Scientist: The target is a polymerase beta nucleotidyltransferase domain-containing protein from Mucilaginibacter, with this sequence: MQSIAKYQQLMLPVLKKYQIRRASIFGSVAKGYDTAESDVDLLIETEPGFTLFNLLQLEEEMATLLHKRVDLVEFDAIKQSIKEEVLQSAVVIL

The starting design is an 86-residue minibinder: HEEEEEEEEEGGGGSLKEEIRRERRKRRRRAALEELYELLPEYQQVTDPEERRELKALMRKIMEYLSDNPDPDEREVIEFVRRALQ

Predicted complex (target, then binder):
């Protein structure tokens, strides 16, 4: 809970800078059992025309900001069945 | 079927996360190749020094990503672009 609010507060300005339409934290952070070593898993919806370069830049900026690995996953990049499972515990932040 | 929910990180969580990473890697590497194919011709046509530097930096960043354990086809594209940027 506290880690989600902290991550949201830190990440929101960067997500808005990259015009991310929607974002949700999933994985261990969303489930509340993350550690200092845990990655932050983030499910995002981008605007049309968002490039791989933009995605790599965003990941790098987030990792620098949070001092830990941030794994970005685009909504459209995963199978529907996986998406449904991820969303069961995901926490919407944008 | 409910095994996903009953399984701890080793069965459900780990397998799901590996599948997500595999799908992400596959999609990203395809996009990397497509972006290089679009950017290289543009770089060859542009004469403005600042724009050339920007395009070169973009392609180098993409190649850096693609250089993580590339398959033979990806390696060929990386080498081709690298030579073209010299």
């Amino acid at each position: 809970m506290q880690s989600i609010a902290k991550y949201q507060q830190l990440m929101l300005p960067v997500l808005k800078k990259y015009q991310i339409r929607r974002a949700s934290i999933f994985g261990s952070v969303a489930k509340g059992y993350d550690t200092a070593e845990s990655d932050v898993d983030l499910l995002i919806e981008t605007e049309p025309g968002f490039t791989l370069f933009n995605l790599l830049q965003l990941e790098e900026e987030m990792a620098t900001l949070l001092h830990k690995r941030v794994d970005l996953v685009e909504f459209d990049a995963i199978k529907q069945s996986i998406k449904e499972e991820v969303l069961q515990s995901a926490v919407v932040i944008l | 079927h409910e095994e996903e929910e009953e399984e701890e990180e080793e069965g459900g969580g780990g397998s799901l996360k590996e599948e997500i990473r595999r799908e992400r890697r596959k999609r990203r590497r395809r996009a990397a190749l497509e972006e290089l194919y679009e950017l290289l011709p543009e770089y060859q046509q542009v004469t403005d020094p600042e724009e050339r530097r920007e395009l070169k930096a973009l392609m180098r960043k993409i190649m850096e990503y693609l250089s993580d354990n590339p398959d033979p086809d990806e390696r060929e594209v990386i080498e081709f672009v690298r030579r073209a940027l010299q």

What does the site look like?

Colleague: The structures and binding effects are all model predictions, so experiments might show something different. The binder's second helix runs from a hydrophobic patch at target Val73, Ile78 and Ile82, past the acidic Asp71 and Glu59, to Thr51, Leu52 and Phe53. Its third helix covers target Phe53 and Leu56. Each candidate is built on and compared with the reference, the best design so far.

Scientist: What happens on changing binder arginine 28 to leucine, in the second helix?

Colleague: That is predicted to diminish binding greatly. Arg28 rests against target Leu52, forms a salt bridge with Glu59 and hydrogen-bonds to the Leu72 backbone. Leucine's side chain can make neither polar interaction, a likely cause, though this candidate cannot be placed reliably on the target.

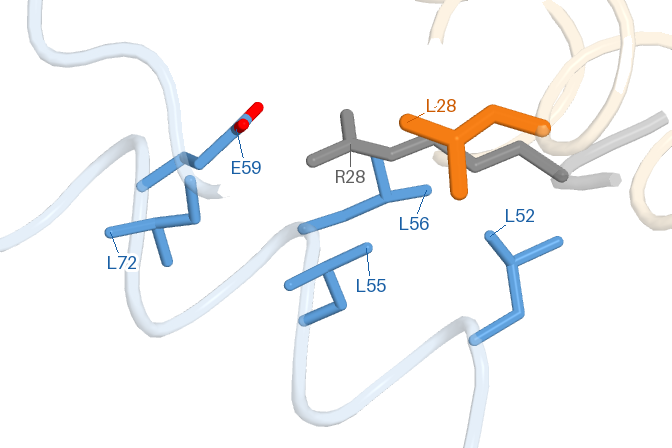
Arginine 28 to leucine, with the old side chain gray, the new one orange, and target residues including Leu52, Glu59 and Leu72 blue. Throughout, dashed lines are the polar contacts of just the one model drawn; some don't hold up in repeat predictions, and the text doesn't count them.

Scientist: And binder glutamate 35 to tyrosine, further along that helix?

Colleague: The modelled interaction gets much weaker. Glu35 sits against target Thr51 and Leu52 and hydrogen-bonds to the backbone of Leu52 and Phe53. Tyrosine only leans on Phe53, and that apparently cannot replace a carboxylate suited to backbone NH groups.

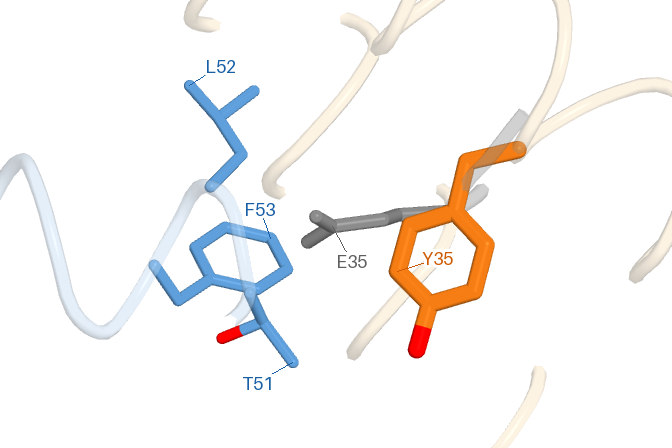
Glutamate 35 to tyrosine, beside target Thr51, Leu52 and Phe53.

Scientist: What about binder glutamate 19 to aspartate, early in the same helix?

Colleague: Predicted binding is about the same, so the reference stays. The shorter side chain loses the salt bridge to target Lys79 and now only grazes Ile82, suggesting that neither contact contributes much.

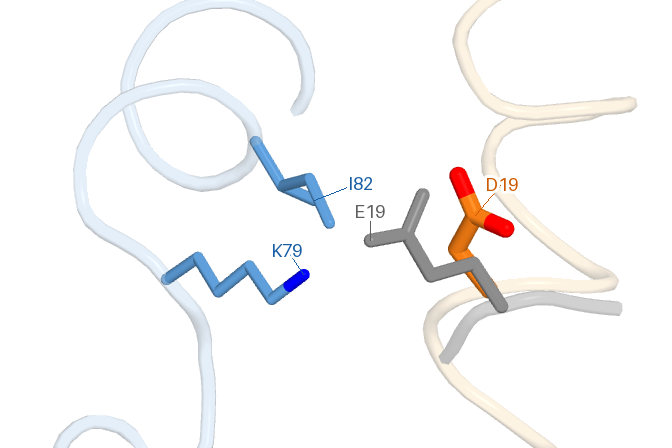
Glutamate 19 to aspartate, near target Lys79 and Ile82.

Scientist: Next door, how does binder isoleucine 20 to threonine fare?

Colleague: It is a far poorer predicted binder. Ile20 nestles among target Val73, Ile78 and Ile82. No dependable bound arrangement emerges with threonine, but a smaller, polar side chain probably covers that greasy patch badly.

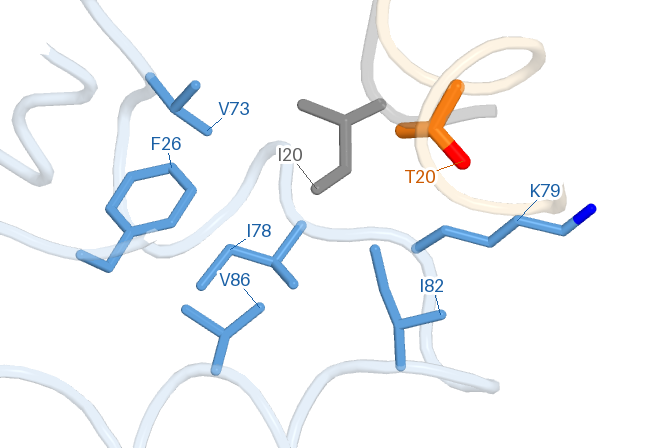
Isoleucine 20 to threonine, with target residues including Val73, Ile78 and Ile82.

Scientist: In the third helix, what does binder leucine 58 to aspartate do?

Colleague: The candidate is predicted to bind much more weakly. Leu58 lies against target Phe53, which aspartate hardly reaches. Lost packing and a negative charge beside an aromatic ring could both contribute.

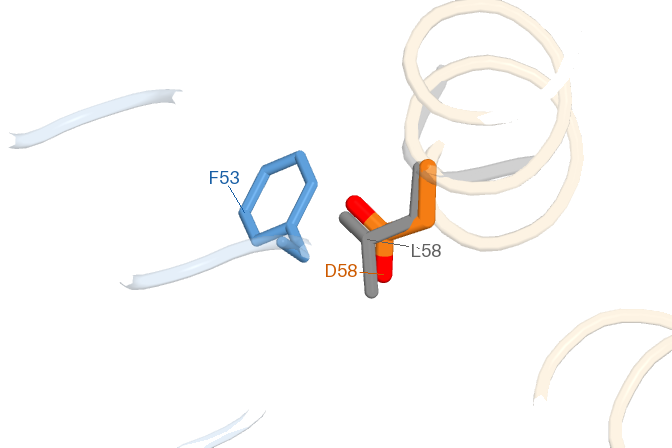
Leucine 58 to aspartate, beside target Phe53.

Scientist: Suppose binder glutamate 4 to glutamine comes with glutamate 35 to glutamine.

Colleague: Together they are predicted to diminish binding sharply. Position 4, in the first helix, has no lasting target contact either way. Gln35 merely brushes target Thr51, Leu52 and Phe53, without the backbone hydrogen bonds. That makes position 35 the likelier cause, although the pair cannot prove it.

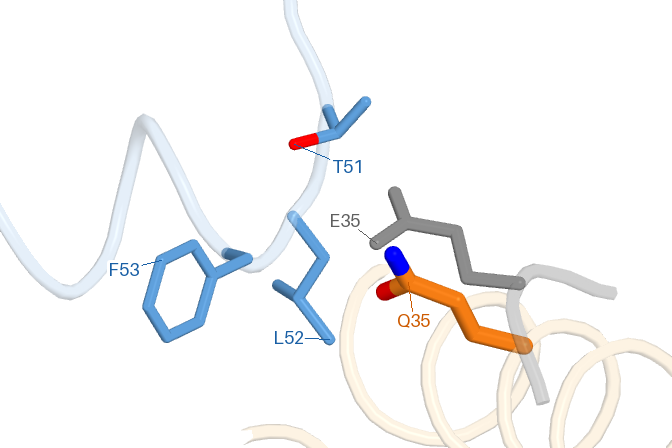
Glutamate 35 to glutamine, near target Thr51, Leu52 and Phe53.

Scientist: How about binder arginine 21 to lysine with tyrosine 65 to leucine?

Colleague: The modelled interaction gets weaker. In the second helix, Arg21 pairs with target Asp39 and Asp71, despite the nearby positive Arg69, while lysine finds no stable partner. In the third, Leu65 keeps tyrosine's contact with target Leu56 and adds Leu52. Binder Ile20 gains target Phe26 and Val86, but binder Leu16 and Glu19 let go of target Ile82 and Lys79, respectively. The lost salt bridges may matter, though either mutation could be responsible.

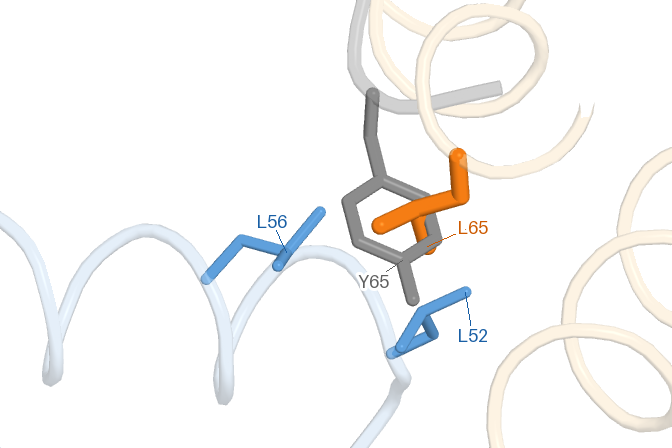
Tyrosine 65 to leucine, with target Leu52 and Leu56.

Scientist: And binder arginine 25 to asparagine with lysine 61 to alanine?

Colleague: That is a poorer predicted binder. Neither residue at 25 engages the target consistently. Ala61, in the third helix, still meets target Phe53 but lacks lysine's salt bridge to Glu60, a plausible cost that is not isolated here. Binder Tyr65 gains target Leu52, while binder Glu19 leaves target Ile82 and binder Arg24 loses its hydrogen bond to target Leu72.

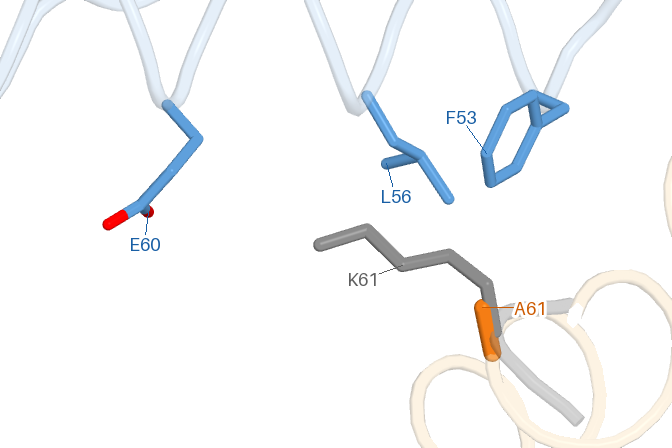
Lysine 61 to alanine, near target Phe53, Leu56 and Glu60.

Scientist: What comes of binder leucine 58 to glutamine?

Colleague: It is predicted to boost binding greatly, and this candidate becomes the reference. Like leucine, glutamine lies against target Phe53. Binder Ile62 now joins it there, and binder Lys61 reaches target Gln57. Being neutral and longer than aspartate, glutamine may preserve the ring contact while letting the third helix settle more snugly.

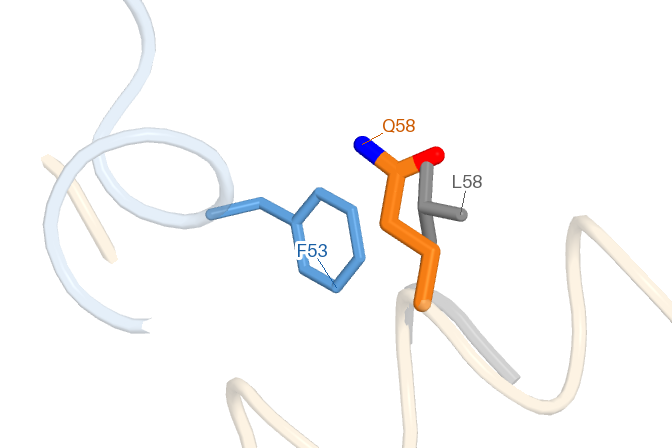
Leucine 58 to glutamine, beside target Phe53.

Scientist: In the same helix, what about binder arginine 53 to glutamate?

Colleague: The modelled interaction is essentially unchanged, and the mutation is not kept. Neither side chain holds on to the target. A salt bridge appears between binder Arg27 and target Glu74, with no evident benefit.

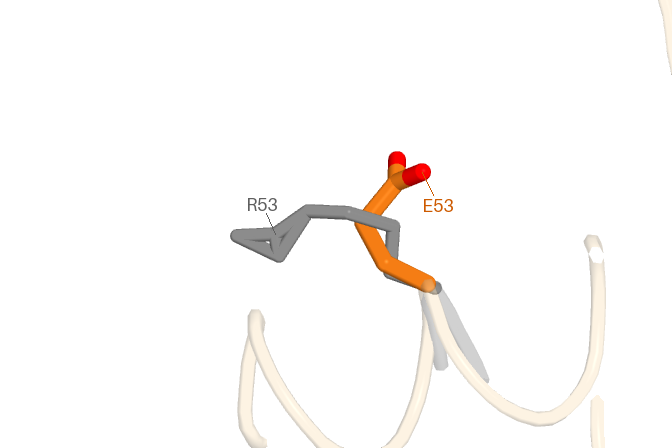
Binder arginine 53 to glutamate, with no target residue near enough to draw.

Scientist: What if binder arginine 24 to phenylalanine accompanies tyrosine 65 to isoleucine?

Colleague: This candidate is predicted to bind far more weakly. Arg24, midway along the second helix, forms salt bridges with target Glu59 and Asp71 and hydrogen-bonds to the Leu72 backbone. Phenylalanine trades these for packing against Leu72 and Val73, while Ile65 retains target Leu56. Binder Ala31 gains target Leu52, but binder Arg28 and Glu35 lose some packing. Leaving those target acids without Arg24 may be the main cost, though Ile65 could share the blame.

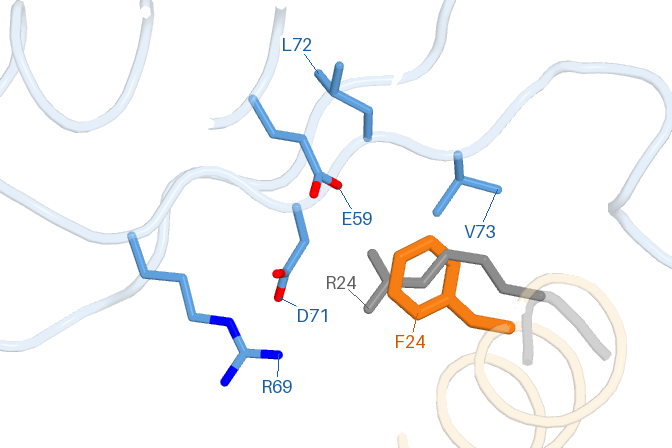
Arginine 24 to phenylalanine, with target residues including Glu59, Asp71, Leu72 and Val73.

Scientist: And binder lysine 61 to tryptophan?

Colleague: That is predicted to diminish binding. Tryptophan touches target Phe53, Gln57 and Glu60, but gives up lysine's Leu56 contact and Glu60 salt bridge. Binder Ile62 also comes away from target Phe53. As with alanine, the missing positive charge may matter.

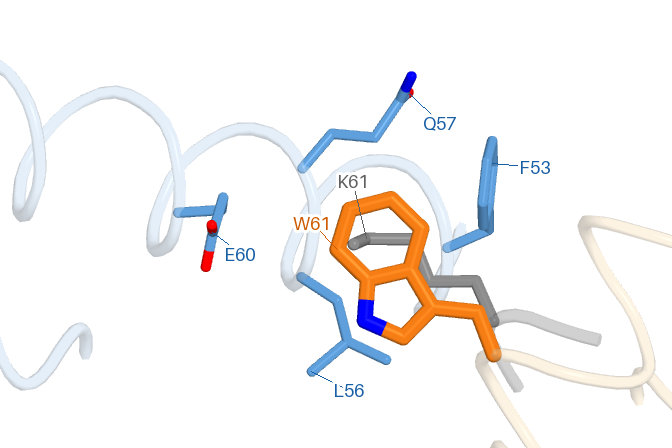
Lysine 61 to tryptophan, near target Phe53, Leu56, Gln57 and Glu60.

Scientist: How does binder arginine 28 to tyrosine compare with the reference?

Colleague: It is predicted to bind more weakly. Tyrosine keeps the contacts with target Leu52 and Leu55 and the hydrogen bond to the Leu72 backbone, adding another to the Glu74 backbone. However, the Glu59 salt bridge goes, and binder Arg24 separates from target Asp71. Charge pairing seems worth more here than the added hydrogen bond.

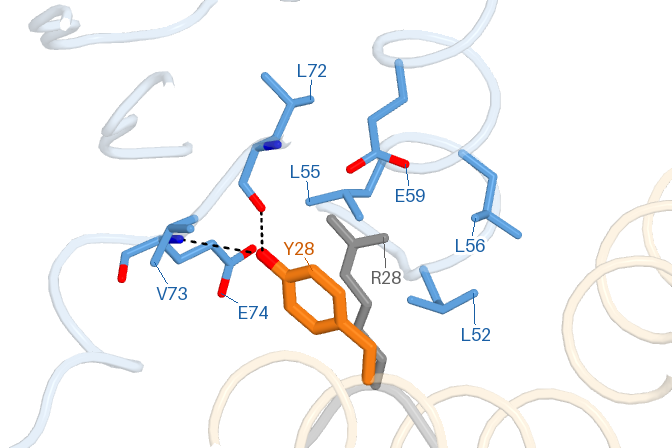
Arginine 28 to tyrosine, with target residues including Leu52, Glu59, Leu72 and Glu74.

Scientist: What about binder glutamate 23 to glutamine with arginine 27 to histidine, both in the second helix?

Colleague: The modelled interaction gets stronger, and both mutations enter the reference. Glu23 only skims target Ala77 and Lys79, whereas Gln23 fits against Ile78 and Lys79 and hydrogen-bonds to the Lys79 backbone. His27 stays against target Ala77 without arginine's backbone hydrogen bond. Glutamine's amide can donate a hydrogen bond, which may suit this target loop, but the credit belongs to the pair.

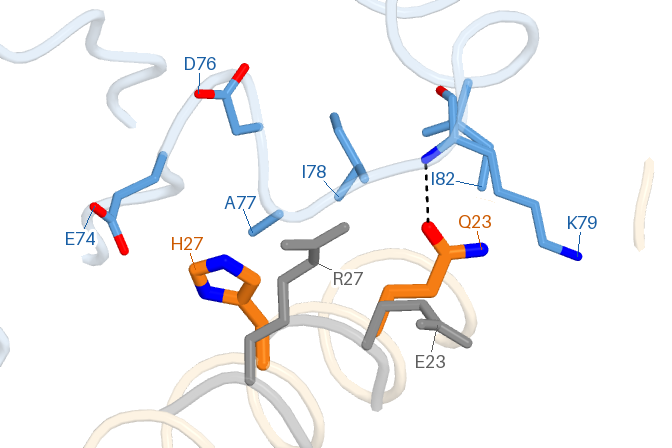
Glutamate 23 to glutamine and arginine 27 to histidine, with target residues including Ala77, Ile78 and Lys79.

Scientist: Near that helix's start, what does binder lysine 17 to methionine do?

Colleague: Predicted binding holds roughly level, so lysine stays. A salt bridge with target Asp41 gives way to nonpolar contact with Phe26, perhaps an even exchange.

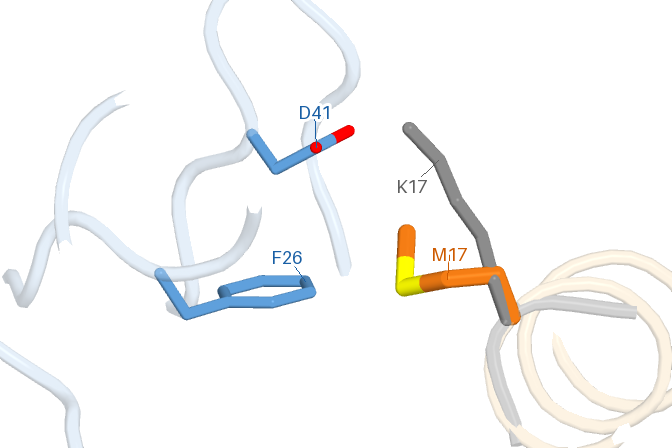
Lysine 17 to methionine, near target Phe26 and Asp41.

Scientist: And binder aspartate 73 to glutamate, in the fourth helix?

Colleague: It is predicted to bind about as tightly, and is not carried forward. The charge is the same, and neither residue makes a persistent target contact.

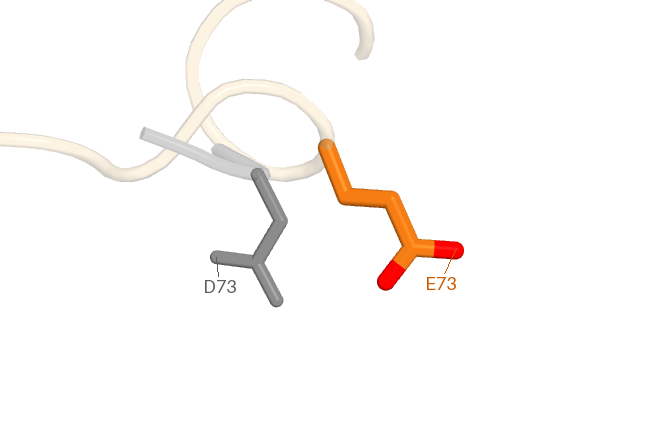
Binder aspartate 73 to glutamate, with no target residue close enough to show.

Scientist: Which design comes out best overall?

Colleague: The one combining leucine 58 to glutamine, glutamate 23 to glutamine and arginine 27 to histidine. It is a far better predicted binder than the start, with a confidently modelled interface. Its sequence is: HEEEEEEEEEGGGGSLKEEIRRQRRKHRRRAALEELYELLPEYQQVTDPEERRELKAQMRKIMEYLSDNPDPDEREVIEFVRRALQ

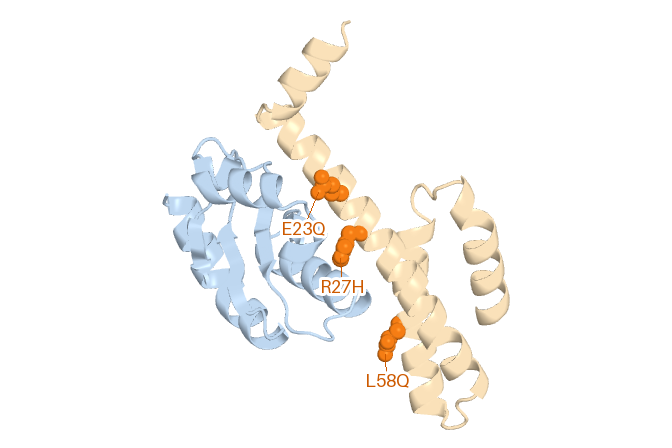
The final complex, with the target pale blue, the binder pale orange and side chains differing from the start as orange spheres.

Scientist: So what does this target want from a binder?

Colleague: Along the binder's second helix, the predictions favor hydrophobic Ile20 against target Val73 and Ile82, positive Arg28 opposite target Glu59, and the Glu35 carboxylate at the backbone of target Leu52 and Phe53. Paired mutations suggest, less firmly, keeping Arg21 and Arg24 near target Asp71 and placing Gln23 with His27 along the target's Ala77 to Lys79 loop.

On the third helix, they favor neutral Gln58 against target Phe53 and a long, positive Lys61 reaching target Glu60. Binder positions 17, 19, 53 and 73 tolerate the substitutions tried. The predictions argue against threonine at 20, aspartate at 58, and uncharged replacements at 28, 35, 61 and probably 24, even when a large aromatic ring offers new contacts.